Nanobody replacements against a putative Sphingomonas quinol monooxygenase

The target was a putative quinol monooxygenase from an unclassified Sphingomonas, possibly a single domain of that protein. The site lay toward its C-terminal end, where a helical surface met beta strands. All structures and binding outcomes here were computed, and they would need experiments to confirm them.

Target sequence: MRAKAEPRRAIRMYAKELSWRCAASLVLRTRPRVQVNKGNEAMAKVALLIEMNAKPGKEAEVEAFLAKEASLVAGEPGTLTWHAAKIEGETGVYRVFDTFVDEAARDAHLNGPAGQEFFDKAGELFSESKMSRLQVVAHK

Starting nanobody (VHH), numbered sequentially along the chain: EVKLVESGGGLVQPGGSLRLSCAASGSSEILAIMGWYRQTPGKQRDLVADILGNRPRNYGDSVKGRFTISRDNTKNTVYLQMNSLKPEDTAVYYCYGITFGKTKYWGQGTQVTVSS

The two are predicted to dock like this:
């Protein structure tokens, strides 16, 4: 009379792979995320915000510099995201926002080729710039 | 607001060594340039060494080959290794920092005395 007679043998073999049934007691809102969440191995924990104003006439050079930075960052395993953008409606105003798995990864970025290239070029390219260390408080 | 604090000064015999350190606190802002000036009574402050990021930039002529500046970019901390110290190196050593926005900060200074 019980579920034993069901073709659930094959289903049980699938269910064994899908341990969903055994975890069914988990709150529904957390089940998919619990399944995906194996310990937050790639979660961003820290970030940098870089604010830059190009010197007059240096805008093309700044954008070439930012493209080079993107290529340098591509080789950094602990740098999770990196975006360089310009402020719409303003000439020569740029932002970089980048995220890292942890402080050690951010440190490696700052002490590596990409970080050092920014230090080397900032005085030549920018009339103003500011670099700030951030803690990530939310992401999707 | 960045606050610079020096340490490692003191009394040392000629030919001896000292290591100065300076740490920045009070802001998440990373300093572009850090360095050291020194001053003896009655004289202007002289550049000892400075560093851009983690790459040394300038050394004063009288300290070249004897002093080494170094920095960890991630902590806004700068070091000055002073070797083969001479009586002429006796001074107050000031830590110095510049933000990427060109704001300048000075430490309170630490005394170095080279004397037998």

In the starting model, the binder's I30 (CDR1) and F100 (CDR3) both lay against target F119 and M131. Its CDR2 and framework residues N73 and T74 met the helices. A script chose the replacements, and each mutant was built on and compared with the reference, the best design up to that point.

The binder with I30T+N54Q was predicted to bind far less avidly than the reference. Threonine kept target F119 but lost L110, M131 and R133, and its backbone hydrogen bond moved from M131 to S129. In CDR2, glutamine gained hydrogen bonds to target N111 and Q116. The lost hydrophobic contact was a plausible cause, though the replacements were not separated here.

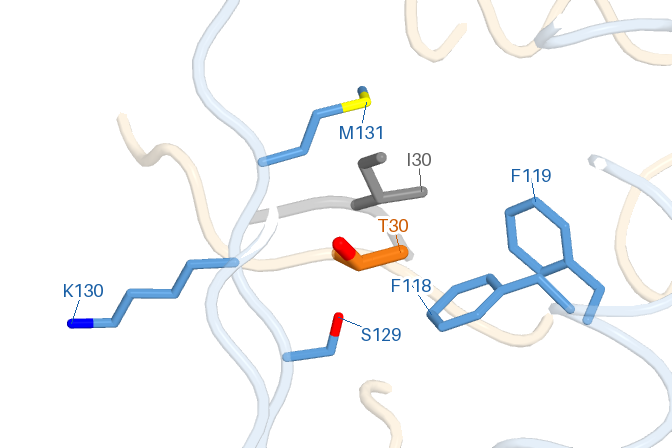
I30T near target F119, S129 and M131, with the old side chain gray, the new one orange and target residues blue. The close-ups each come from a single predicted structure, whose polar contacts are dashed; some don't hold up in repeat predictions, and the text doesn't count them.

With S28I in CDR1, the binder was expected to underperform the reference. Serine had only grazed target residues M131 to R133, whereas isoleucine leaned on K130. The binder repositioned, gaining some contacts but losing its I30 backbone bond to target M131, which may have outweighed them.

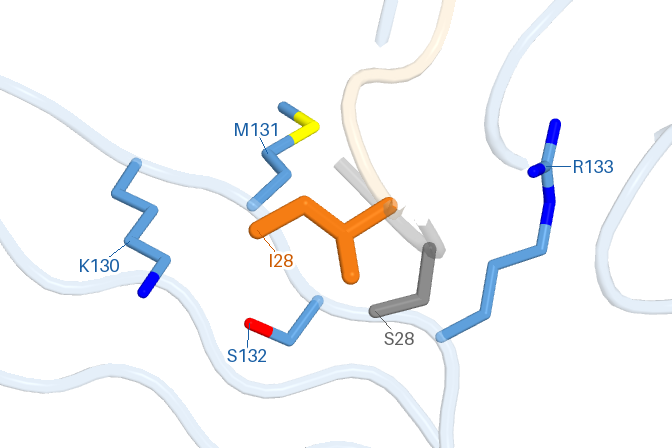
S28I beside target K130, M131, S132 and R133.

Versus the reference, the R55E mutant was predicted to be the weaker binder. This CDR2 arginine had touched target Q116 and formed a salt bridge with D120. Glutamate put a negative charge beside that aspartate, probably turning attraction into repulsion.

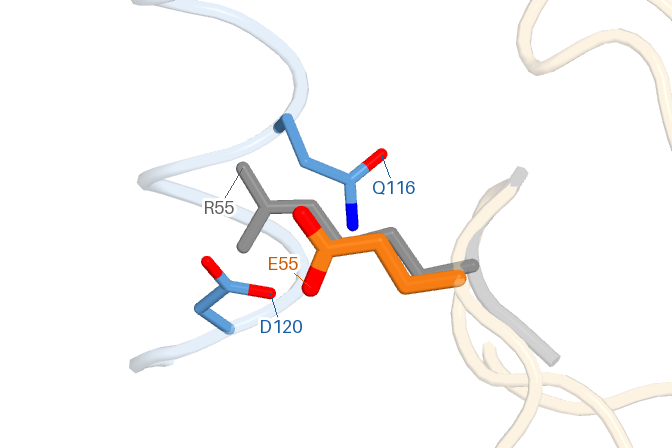
R55E with target Q116 and D120.

With I30M+L31W+N54M, the modelled binder held the target less avidly. In an altered pose, M30 reached target F118 and K130 but gave up L110 and R133. Tryptophan merely brushed target F119, as leucine had, so its bulk added little, while M54 rested against target N111. These contacts did not single out a cause.

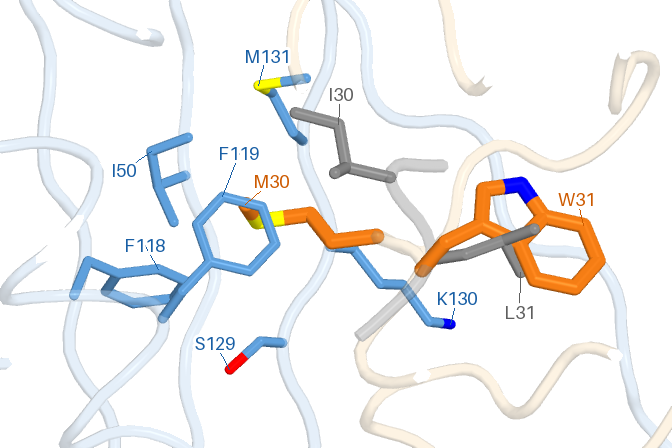
I30M and L31W near target F118, F119 and M131.

The computed effect of I30F+F100H on affinity was detrimental. F30 spread over target I50, F118, F119 and the strand from S129 to M131. Histidine hydrogen-bonded to target S129 but lacked the old ring's contacts with F119 and M131. The binder's E29 and L52 also lost contacts, so the broader reach of F30 may have come at a cost elsewhere.

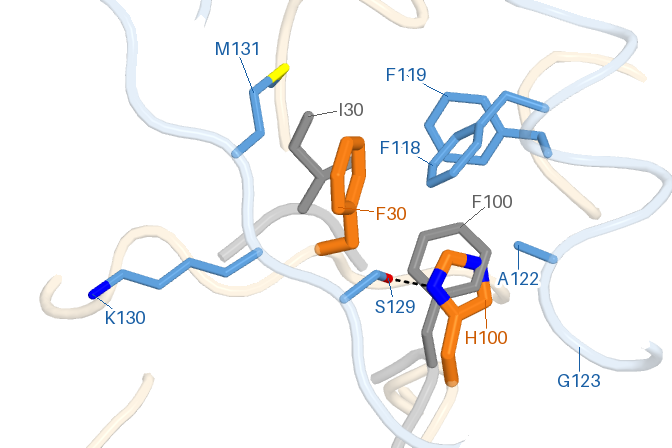
I30F and F100H among target F118, F119, A122 and M131.

The I30G+L31V+F100E mutant was expected to bind far less avidly than the reference. The model could not place it reliably, so its contacts were unknown. Both side chains that had covered target F119 and M131 were gone, one removed and one made acidic, which probably left too little hydrophobic surface.

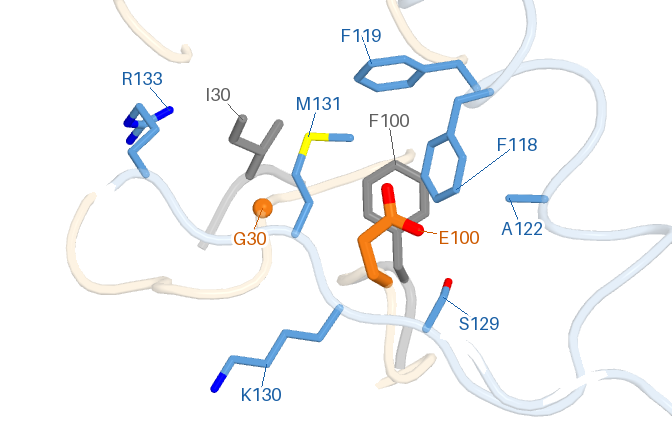
F100E and I30G overlaid on the earlier pose, near target F118, F119 and M131.

When L52V+G53A+R55L was included in CDR2, the binder underperformed the reference in the prediction. The shorter valine nearly lost target F119, although A53 now touched it. Leucine retained target Q116 but could not form the D120 salt bridge. The binder also shifted, weakening framework contact with target L110. The result was consistent with a need for R55, without isolating it.

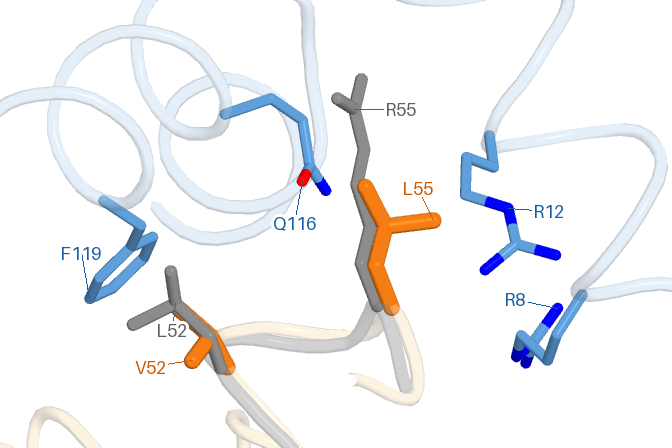
R55L and L52V with target Q116 and F119.

Against the reference, the S27Y+I30M mutant was modelled as a much weaker binder. Neither serine nor tyrosine at CDR1 position 27 held a steady contact. M30 lay across target F118, F119 and M131 without the isoleucine's backbone bond, and in the changed pose the binder's N73 lost its bond to target L110. These losses may have contributed.

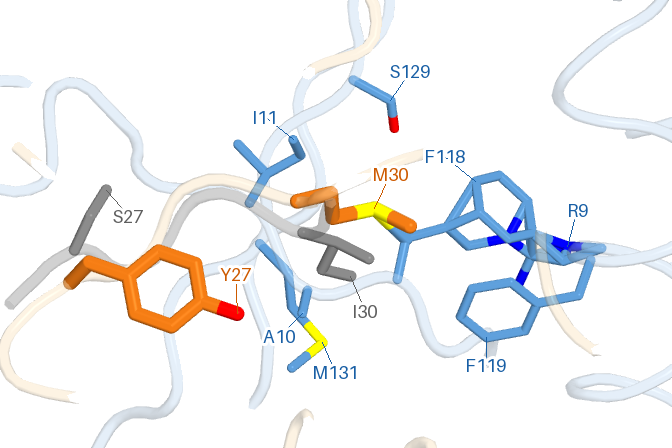
I30M and S27Y with target F118, F119, S129 and M131.

With E29G+I30L, the binder was predicted to engage the target less avidly. Glycine gave up the glutamate's contact with target K130, and leucine only skimmed F119 as the binder moved. Leucine is about as hydrophobic as isoleucine, so its different branching or the flexibility of the adjacent glycine may have unsettled CDR1.

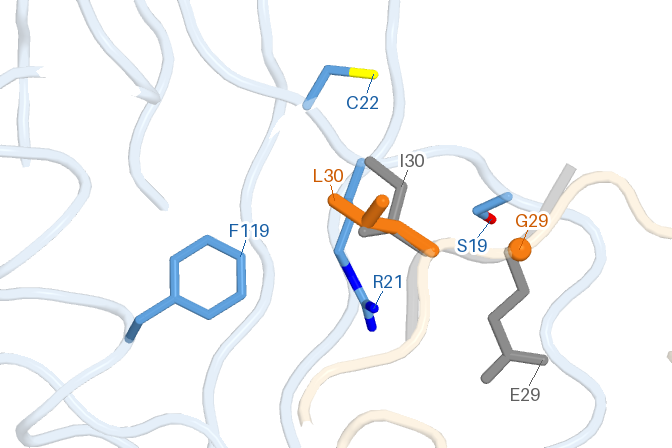
I30L and E29G with target S19, R21, C22 and F119.

The predicted effect of F100T on affinity was beneficial, and this mutant became the reference. Threonine kept target F118 and A122, released F119 and M131, and hydrogen-bonded to the side chain and backbone of S129. The binder's I30 gained target F118 and moved its backbone bond to S129, while binder S28 took over the bond to M131. The smaller residue apparently let CDR1 settle along the target strand.

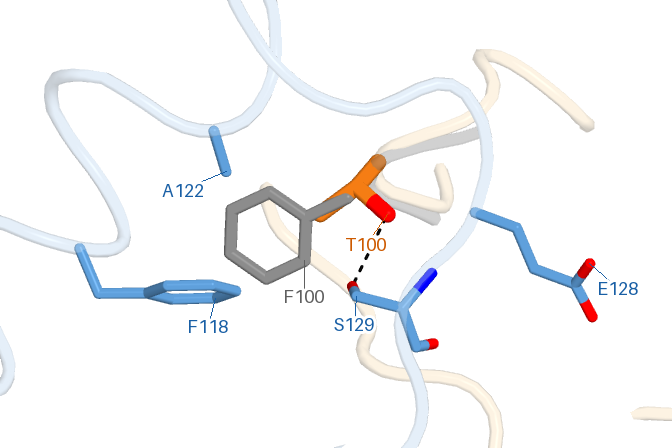
F100T beside target F118, A122, E128 and S129.

The binder with E29H+A32H+T100D was expected to bind far less avidly than the new reference. H29 replaced a like-charge approach to target E128 with a hydrogen bond, and H32 in CDR1 filled space beside F118, F119 and A122. Aspartate kept the bonds to target S129 but lost F118. The added contacts did not explain the outcome, though placing an acid against target F126 and E128 may have been costly.

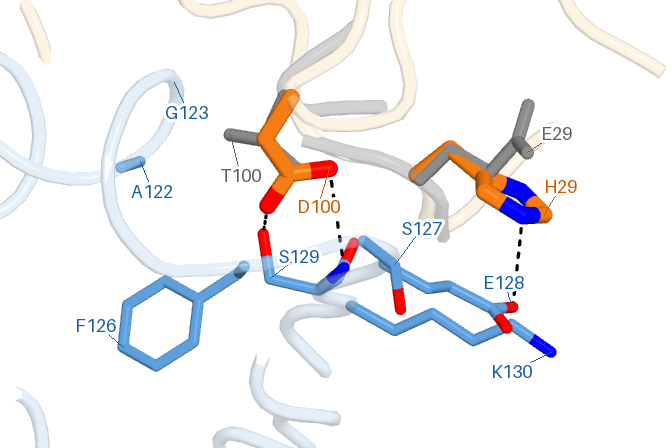
T100D and E29H near target A122, F126, E128, S129 and K130.

With S28R+T100V included, the binder was predicted to outbind the reference, and it took over that role. R28 kept the backbone bond to target M131 and added a salt bridge to E51 and a hydrogen bond to S132, despite the nearby positive K130. Valine, shaped like threonine but nonpolar, traded the hydrogen bonds to target S129 for contact with F126 and E128. Either replacement could have supplied the gain.

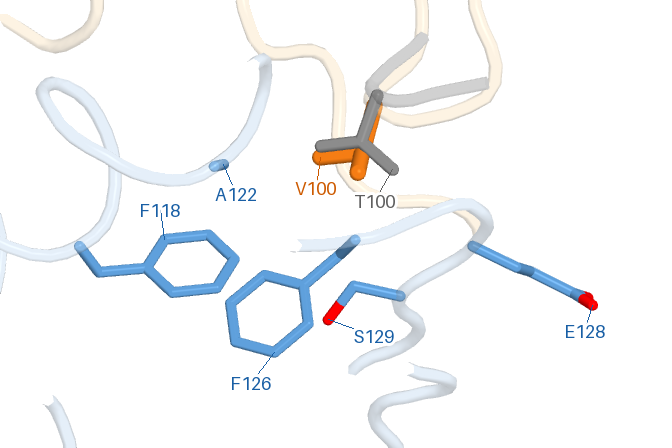
T100V among target F118, A122, F126, E128 and S129.

Versus that reference, the A32H+G53H+V100I mutant was computed to be a far weaker binder. H32 pressed against target F119 and H53 against L110, while isoleucine left A122, F126 and E128 for K130 and M131. The binder's L52 and N54 lost their hydrogen bonds to the target's helical surface. Three larger side chains may have crowded the interface.

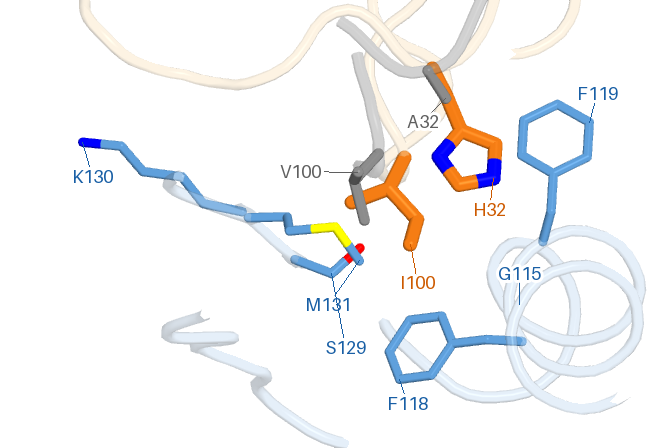
V100I and A32H near target F118, F119, S129 and M131.

With E29W+R57T, the binder was expected to bind less avidly. Tryptophan kept target K130 and added E128, while CDR2 position 57 made no lasting contact before or after. No evident loss of contact accounted for the result.

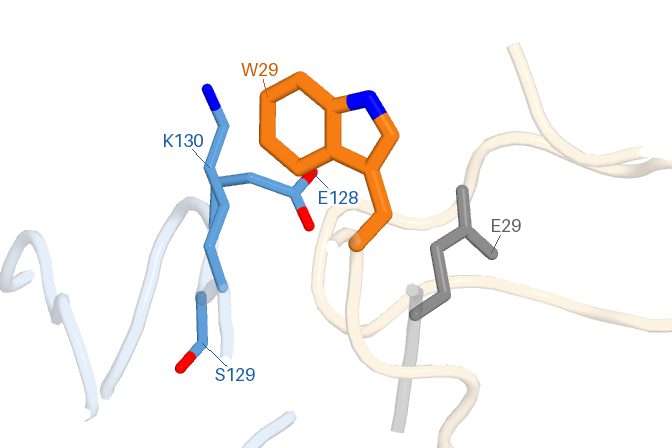
E29W beside target E128, S129 and K130.

The modelled effect of I30T alone on affinity was detrimental. Threonine added hydrogen bonds to target S129 but lost F118, K130 and M131, and the binder's V100 also lost target F118. Polar bonds apparently could not make up for the isoleucine's hydrophobic fit.

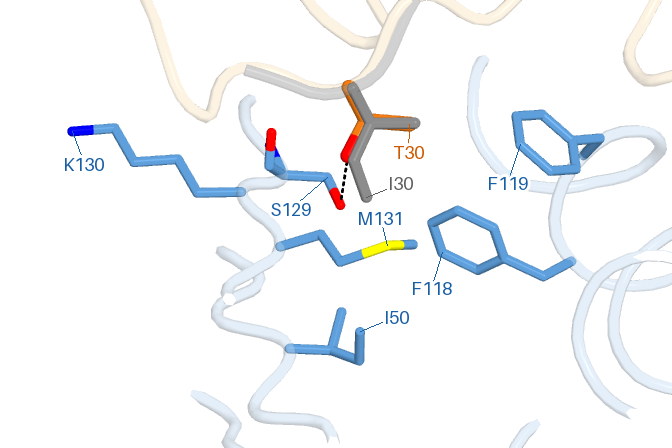
I30T with target F118, F119, S129 and M131.

The binder with N54R+R57I+G101A was predicted to bind more avidly and became the reference. R54 kept the asparagine's hydrogen bonds to target N111 and Q116 and also lay against N111. I57 made no steady contact, and A101 in CDR3 only brushed target S127 and E128. The pose changed too, so the gain could not be assigned to one replacement.

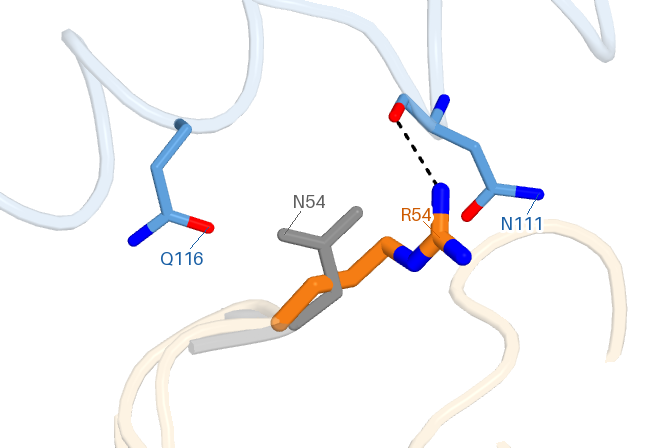
N54R beside target N111 and Q116.

The best design overall carried S28R+N54R+R57I+F100V+G101A relative to the start. It was predicted to bind far better than the starting nanobody, with a confidently modelled interface.

Final sequence: EVKLVESGGGLVQPGGSLRLSCAASGSREILAIMGWYRQTPGKQRDLVADILGRRPINYGDSVKGRFTISRDNTKNTVYLQMNSLKPEDTAVYYCYGITVAKTKYWGQGTQVTVSS

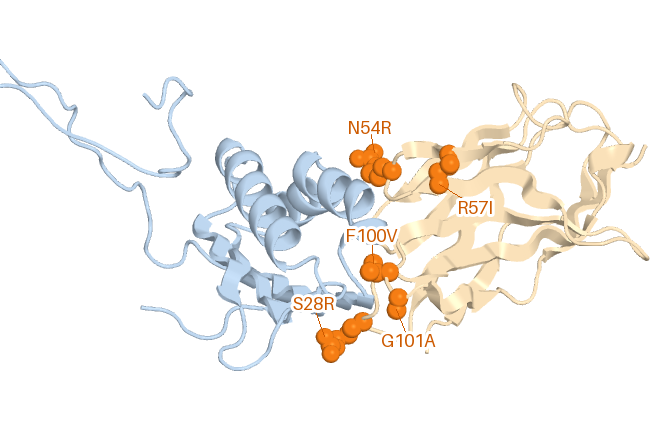
The final complex, with the target pale blue, the binder pale orange and side chains differing from the start as orange spheres.

The predictions favored a binder that covered target F118, F119 and M131 with isoleucine at position 30 and made backbone bonds to the adjoining strand. Position 100 suited a small, uncharged, beta-branched residue, threonine or valine, against target F118 and A122. Around this core, the favored design had R55 paired with target D120, R28 paired with target E51, and R54 against target N111, although R28 and R54 were only tested alongside other replacements. The binder's L52 stayed against target F119, and its N73 and T74 against target L110.

The models argued against threonine at binder position 30, isoleucine at 28 and an acid at 55. Other replacements of I30, acids at 100 and histidine at 32 appeared only in combinations, all predicted to be weaker. Extra bulk or hydrogen bonds were no reliable guide to a better predicted fit.